# Designing a minibinder against an exposed strand of uL22

An exposed β-strand poses a chemical problem: its backbone offers hydrogen bonds to almost any partner strand, so recognition must come from the surrounding side chains. On the large ribosomal subunit protein uL22 from Staphylothermus marinus, these form a patchwork of greasy, polar and charged groups. All structures and outcomes here are computed predictions, plausible but untested by experiment.

Target sequence: MPTWHYSYKLRDESRIAKAVQFDIPVSIKDMREAVAAIRGKKVSEAKKLLENVIALREPIPFKRYKGKLSHKRGLPAKWKWPIGRYPVKAAKYLLRLLEHVEANADNKGLDKDKLVIVHIAAHKGMTLKRWMPRAFGRATPKFRRTSHVEIVVKEVD

Starting binder, 66 residues: PEFVFTIFQQYDENGELRMYAKVDDEPAQRVDEETFREMVRRHGDLSEEEIEEFMRRFREVVRAFQ

A model of the two together, with the target as the first chain:
């Protein structure tokens, strides 16, 4: 079910751009945390965050995992969350998605400096069954996990 | 090799909103169910089961974009 409700559609349909990516070679675990980090941001701000993640300048919180044994007491308190990671591959794909949806918005005549991510969600994609090349003298099954991402941006103001 | 399908809407030359898709960095093309299936089939060593899963997802996207 889309998160843009019927009343939203009636008033803002001409001011949105939508896109979906399939078969992203990133696990749903990493992608879910990455999309959560940019949900609700301006596209420009989201792109900056993703660039910083890719460059390893800024981690994002991983809220799904919280083990009692993750870190010792007394670790720096600059984070309100004890676990941060750099899902670089997820961030690269999300950055490409944002650039694409900006282009879609331009095609619709929208101002890309005013775009806000009003909806973004990650879903588990197919697990593709592949066979390793015979580099080791035998064929072995290889499973590739994928994810799907859907996004809606809206021009505000 | 990895391939990522992007599905989106754009206005065509007549001002009508149409579905488009692209694979990785290839040029986007206008799609419907049949042409998207051919795009998917063309890009891989995919089983018919895998192709049908892509088509199921495509149909969900079309429904959500309406």
């Amino acid at each position: 079910m889309p998160t843009w409700h019927y009343s939203y559609k009636l008033r803002d349909e001409s001011r949105i751009a939508k896109a979906v990516q399939f078969d992203i070679p990133v696990s749903i675990k990493d992608m879910r945390e990455a999309v959560a980090a940019i949900r609700g941001k301006k596209v420009s701000e989201a792109k900056k965050l993703l660039e910083n993640v890719i460059a390893l300048r800024e981690p994002i919180p991983f809220k799904r995992y919280k083990g009692k044994l993750s870190h010792k007491r007394g670790l720096p308190a600059k984070w309100k969350w004890p676990i941060g990671r750099y899902p670089v591959k997820a961030a690269k794909y999300l950055l490409r998605l944002l650039e694409h949806v900006e282009a879609n918005a331009d095609n619709k005549g929208l101002d890309k400096d005013k775009l806000v991510i009003v909806h973004i969600a990650a879903h588990k994609g197919m697990t593709l069954k592949r066979w390793m090349p015979r580099a080791f003298g035998r064929a072995t099954p290889k499973f590739r996990r994928t994810s799907h991402v859907e996004i809606v941006v809206k021009e505000v103001d | 090799p990895e391939f990522v399908f992007t599905i989106f809407q754009q206005y065509d030359e007549n001002g009508e909103l149409r579905m488009y898709a692209k694979v990785d960095d290839e040029p986007a093309q206008r799609v419907d169910e049949e042409t998207f299936r051919e795009m998917v089939r063309r890009h891989g060593d995919l089983s018919e089961e895998e192709i049908e899963e892509f088509m199921r997802r495509f149909r969900e996207v079309v429904r959500a974009f309406q």

The binder's first strand paired with the target, its Phe5 and Ile7 forming backbone hydrogen bonds with target Phe22 and Val20. Its second helix lay across target Val20, Phe22 and Met126. Each trial altered the best design so far.

## Trial 1: p.Phe54Tyr

The predicted interface with p.Phe54Tyr was about as good as the starting one. On the second helix, tyrosine kept phenylalanine's contacts with target Phe22, Asp23 and Met126 and added a hydrogen bond to Asp23. Binder Gln10 lost its bond to target Asn104, perhaps offsetting this. Phe54 stayed.

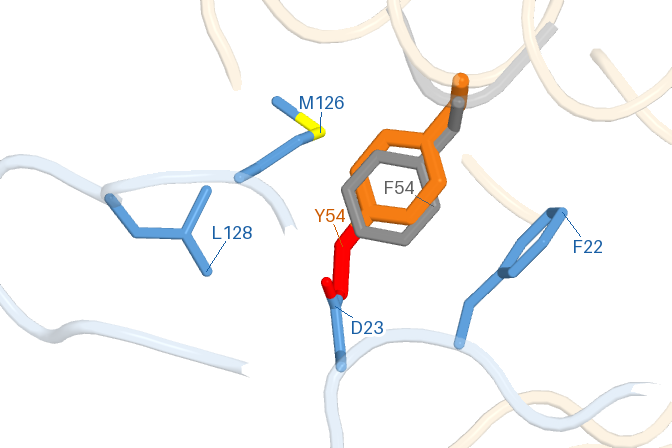
Binder p.Phe54Tyr, with the old side chain in gray, the new one in orange, and target Phe22, Asp23, Met126 and Leu128 in blue. Each close-up shows one of several predicted models, with close polar atoms joined by dashes; the discussion ignores those that don't recur across predictions.

## Trial 2: p.Phe5Arg + p.Phe8His

The model estimated that p.Phe5Arg + p.Phe8His diminished binding. Both strand residues gained polar partners, Arg5 a salt bridge with target Asp23 and His8 a hydrogen bond with target His100. However, binder Val4 lost target Ile24 and binder Thr6 lost target Gln21, suggesting a poorly seated strand.

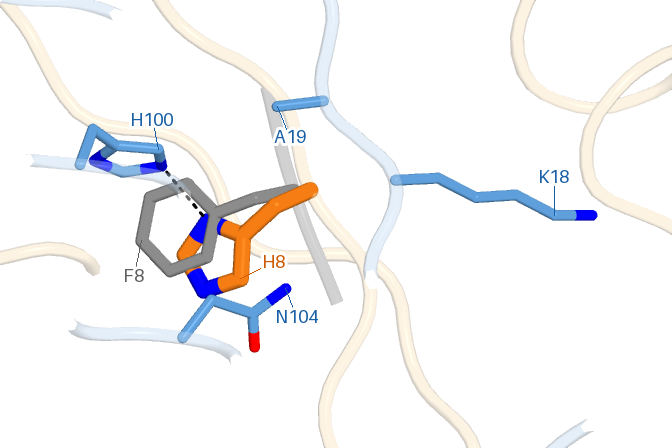
Binder p.Phe8His beside target Ala19, His100 and Asn104.

## Trial 3: p.Asp24Gly + p.Glu50Gln

Set against the starting design, p.Asp24Gly + p.Glu50Gln was indistinguishable in computed binding. The binder's loop residue Asp24 had only grazed target Arg96, leaving little to lose. On the second helix, Gln50 kept target Met126 but released Leu128. Neither mutation was retained.

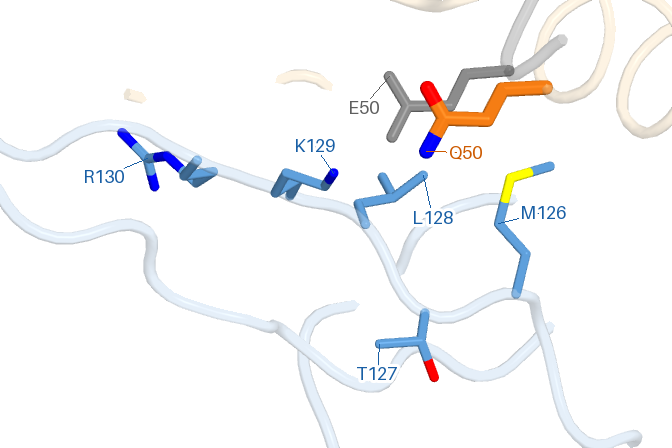
Binder p.Glu50Gln near target Met126, Leu128 and Arg130.

## Trial 4: p.Leu46Tyr

Versus the starting design, p.Leu46Tyr was predicted to be the far stronger binder. Leucine in this loop had only brushed target Arg130, whereas tyrosine donated a hydrogen bond to target Asp23. Its longer reach and hydroxyl plausibly anchored the loop. This became the best design so far.

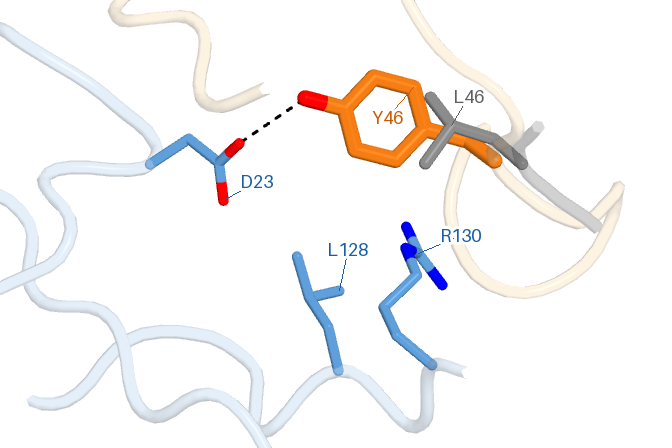
Binder p.Leu46Tyr with target Asp23, Leu128 and Arg130.

## Trial 5: p.Gln9His + p.Gln10Leu

The modelled interface with p.Gln9His + p.Gln10Leu was far worse than that of the best design so far. In the strand, Gln9's backbone hydrogen bond to target Asn104 vanished, and His9 merely skimmed target Lys18. Leu10 rested against target Asn104 and Asn107, polar amides that may suit a hydrocarbon poorly.

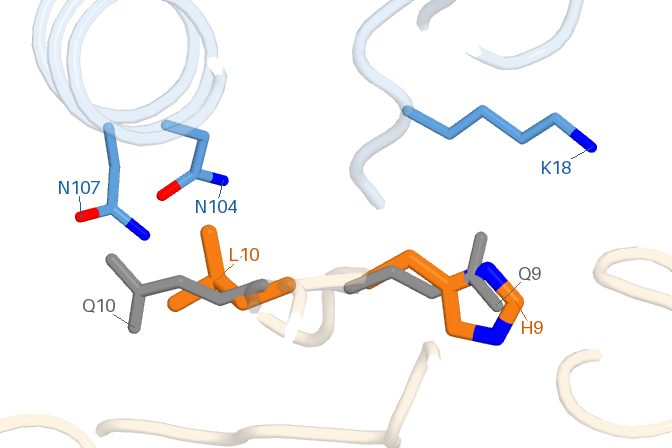
Binder p.Gln9His + p.Gln10Leu near target Lys18, Asn104 and Asn107.

## Trial 6: p.Phe5Leu

The model estimated that p.Phe5Leu sharply weakened binding. Leucine preserved the backbone bond to target Phe22, and the binder even gained contacts elsewhere, so the contacts do not explain the loss.

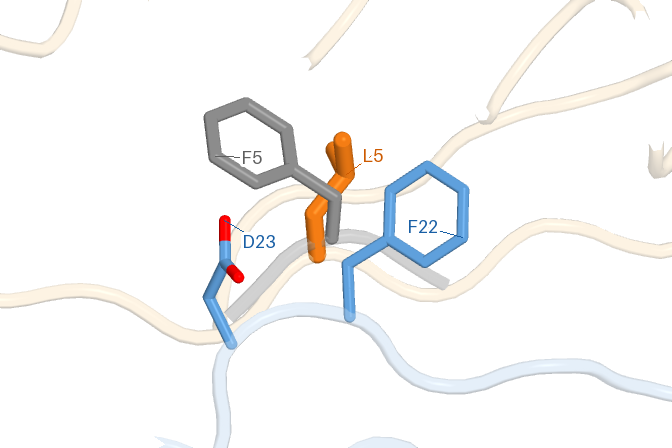
Binder p.Phe5Leu beside target Phe22 and Asp23.

## Trial 7: p.Phe5Ile + p.Tyr46Leu

Compared with the best design so far, p.Phe5Ile + p.Tyr46Leu had far inferior predicted binding. Ile5 maintained strand pairing, but Leu46 could not hydrogen bond to target Asp23. Both leucine at 46 and replacing Phe5 had fared poorly on their own, so each probably contributed.

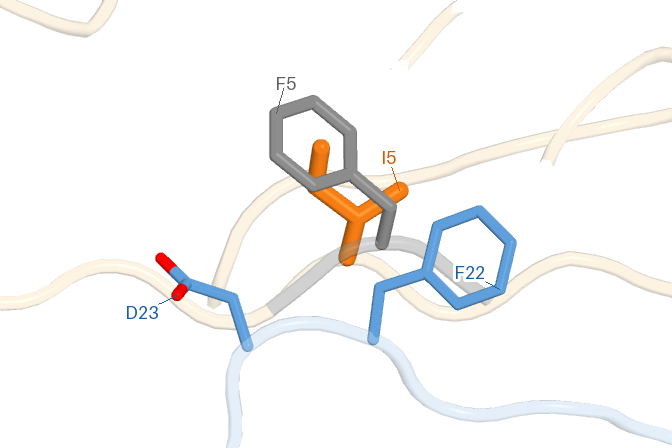
Binder p.Phe5Ile beside target Phe22 and Asp23.

## Trial 8: p.Phe5Asn + p.Phe54Ile

The p.Phe5Asn + p.Phe54Ile variant was expected to be a much weaker binder than the best design so far. Asn5 still paired with target Phe22, but the smaller Ile54 lost target Phe22 and Asp23, keeping only Met126. Packing by binder Val4 and Thr6 also thinned. Losing either ring could have been responsible.

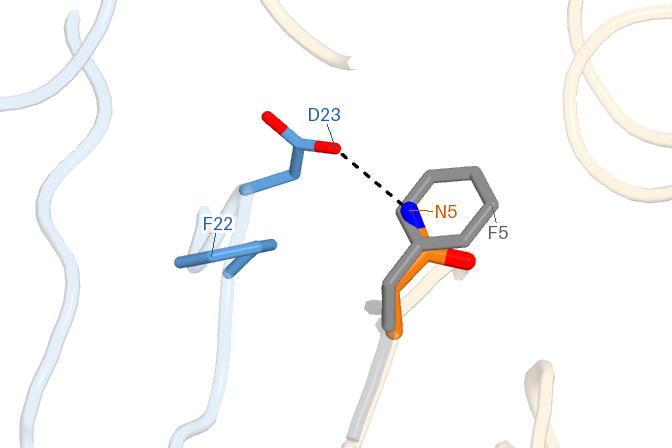
Binder p.Phe5Asn beside target Phe22 and Asp23.

## Trial 9: p.Gln66Arg

The computed interface with p.Gln66Arg roughly equalled that of the best design so far. Neither side chain at the binder's C-terminus held a lasting contact with the target, and Gln66 stayed.

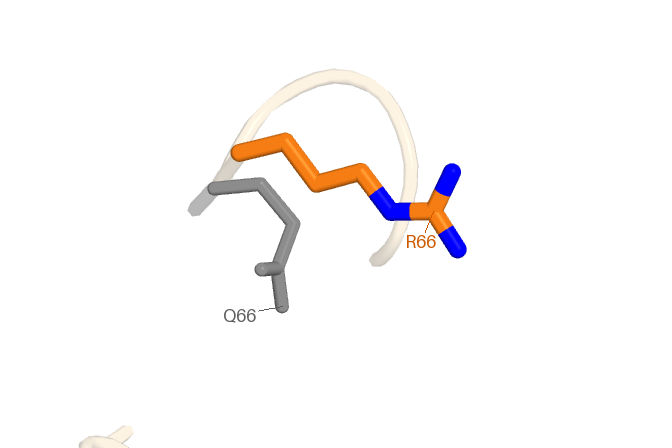
Binder p.Gln66Arg, with no target residue close enough to draw.

## Trial 10: p.Phe8Ala + p.Asp25His

By the model's estimate, p.Phe8Ala + p.Asp25His reduced binding. Without its ring, strand position 8 kept target Ala19 but lost His100. In the loop, His25 touched target Arg96 without aspartate's salt bridge. The strand also lost hydrogen bonds to target Gln21 and Asn104, suggesting wider loosening.

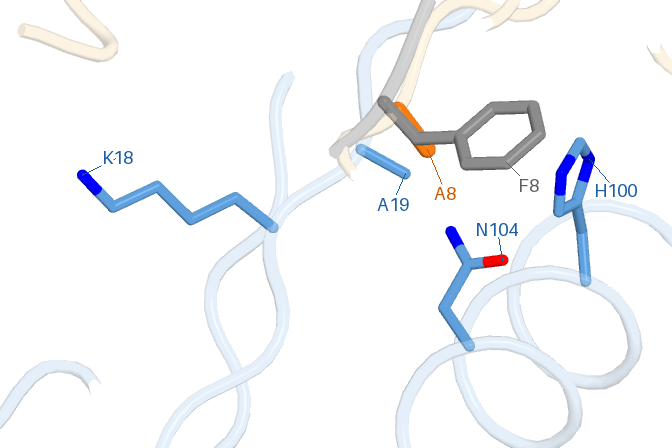
Binder p.Phe8Ala near target Ala19, His100 and Asn104.

## Trial 11: p.Asp45Gly

Set against the best design so far, p.Asp45Gly showed much the same predicted binding. The loop traded a salt bridge with target Arg130 for a backbone hydrogen bond to that residue, apparently an even exchange. Asp45 stayed.

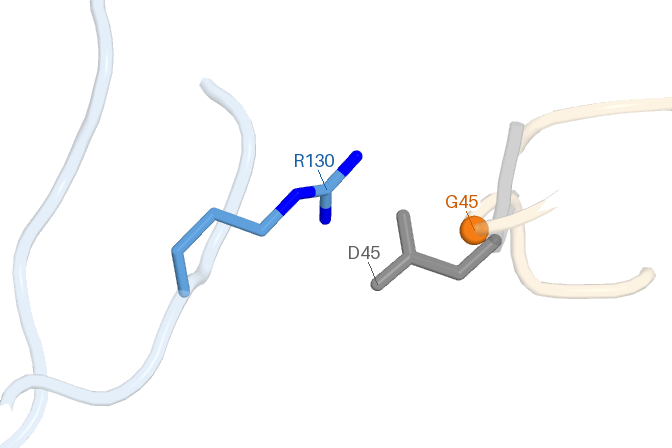
Binder p.Asp45Gly beside target Arg130.

## Trial 12: p.Tyr11Glu + p.Phe65Gln

Versus the best design so far, p.Tyr11Glu + p.Phe65Gln was modelled as the far weaker binder. On the strand, Glu11 lost tyrosine's contacts with target Asn107 and Lys108. On the second helix, Phe65 had covered target Lys18, Ala19 and Val20, while glutamine scarcely reached Lys18. Flexible polar side chains seemed poor substitutes for these broad rings.

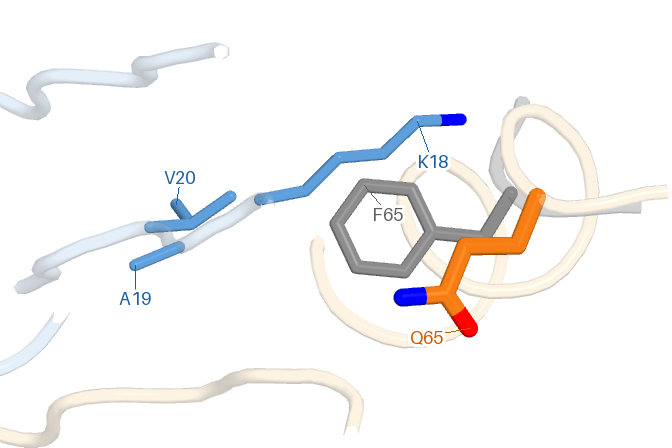
Binder p.Phe65Gln with target Lys18, Ala19 and Val20.

## Trial 13: p.Phe54Trp

The predicted interface with p.Phe54Trp was worse than that of the best design so far. Tryptophan kept target Phe22 and Asp23 but lost Met126. Its bulk may have displaced its neighbours, since binder Tyr46 lost its bond to target Asp23 and binder Phe36 left target Phe22.

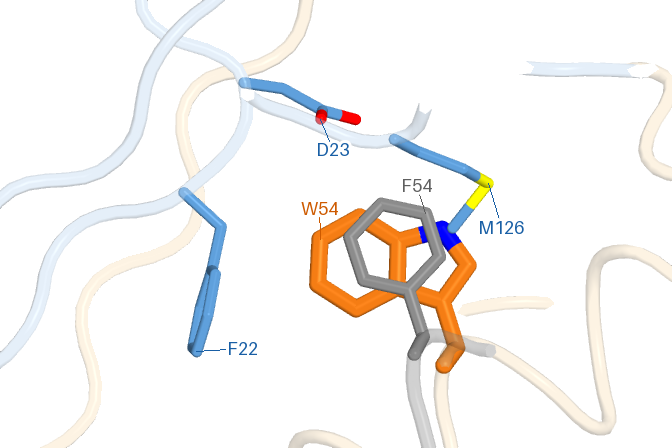
Binder p.Phe54Trp among target Phe22, Asp23 and Met126.

## Trial 14: p.Asp24Asn + p.Phe65Tyr

The model estimated that p.Asp24Asn + p.Phe65Tyr boosted binding. Tyr65 stayed against target Lys18 and exchanged packing on Ala19 and Val20 for a hydrogen bond to the Ala19 backbone. Binder position 24 shifted its faint contact from target Arg96 to His100. Neither mutation was tested alone, and both were carried forward.

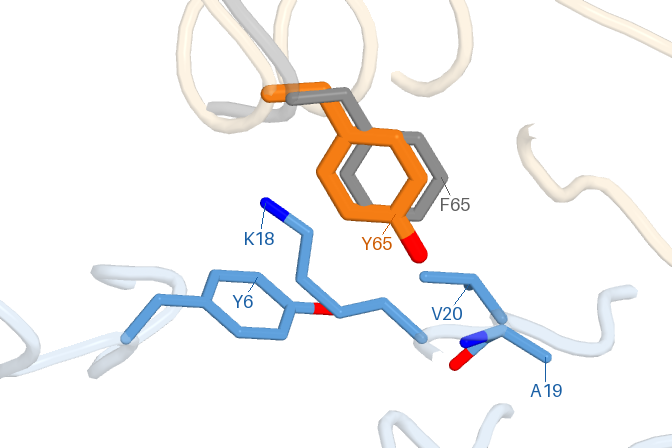
Binder p.Phe65Tyr near target Tyr6, Lys18, Ala19 and Val20.

## Trial 15: p.Phe54His + p.Tyr65Phe

Set against the best design so far, p.Phe54His + p.Tyr65Phe had superior computed binding. His54 gave up target Phe22, kept Met126 and took over the hydrogen bond to Asp23 from binder Tyr46, which now leaned on target Leu128. Phe65 regained its packing on target Ala19 and Val20. A compact polar ring may fit well beside the target's aspartate, though the credit cannot be divided. Both mutations were kept.

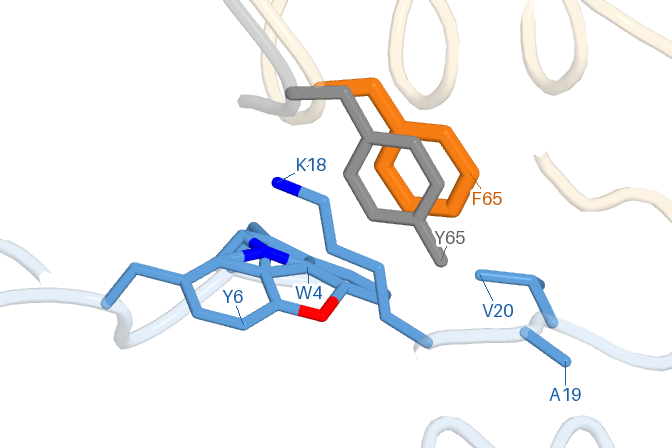
Binder p.Tyr65Phe near target Trp4, Tyr6, Lys18, Ala19 and Val20.

## Trial 16: p.Gln9Glu + p.Ala64Arg

The p.Gln9Glu + p.Ala64Arg variant was predicted to bind about as well as the best design so far. Glu9 on the strand formed a salt bridge with target Lys18, and Arg64 on the helix formed one with target Glu150. Repulsion between Glu9 and target Glu13 may have cancelled the benefit. Neither was retained.

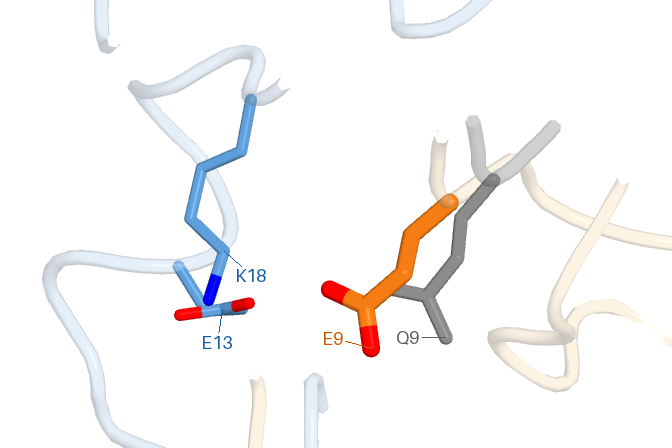
Binder p.Gln9Glu with target Glu13 and Lys18.

## What this target wants

The best design overall came from trial 15. It carried p.Asp24Asn + p.Leu46Tyr + p.Phe54His, and its confidently predicted interface ranked far above the starting one.

Final sequence: PEFVFTIFQQYDENGELRMYAKVNDEPAQRVDEETFREMVRRHGDYSEEEIEEHMRRFREVVRAFQ

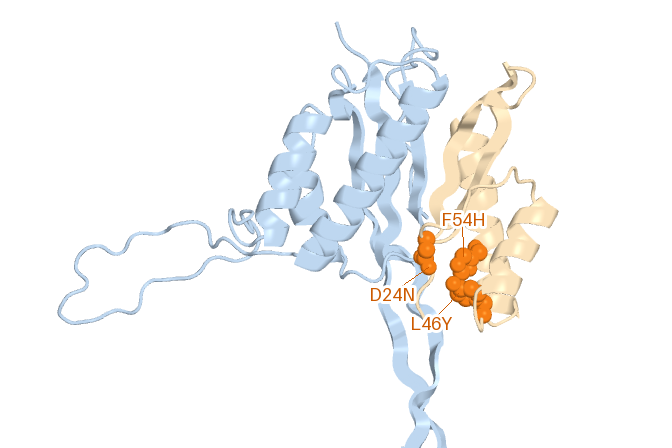
The final complex, with the target in pale blue, the binder in pale orange and side chains that differ from the start as orange spheres.

The predictions favor a binder strand paired with target Val20 and Phe22 through positions 7 and 5, with hydrophobic Ile7, Phe36 and Val61 gathered around target Phe22. They favor phenylalanine at binder position 5, although its contacts do not reveal why. Aromatic rings at 8, 11 and 65 and the backbone bond from 9 to target Asn104 also look worth preserving, on the evidence of paired mutations.

The clearest modelled gain came from tyrosine at binder position 46, within reach of target Asp23 and Leu128. Position 54 appears to suit a modest ring touching target Met126, with histidine in the best design, though a bond from there to Asp23 did not guarantee improvement.

The predictions discourage tryptophan at 54 and stripping rings from the strand. They also give little reason to chase extra salt bridges, since the variants that introduced charged residues to the interface brought no expected gain in binding.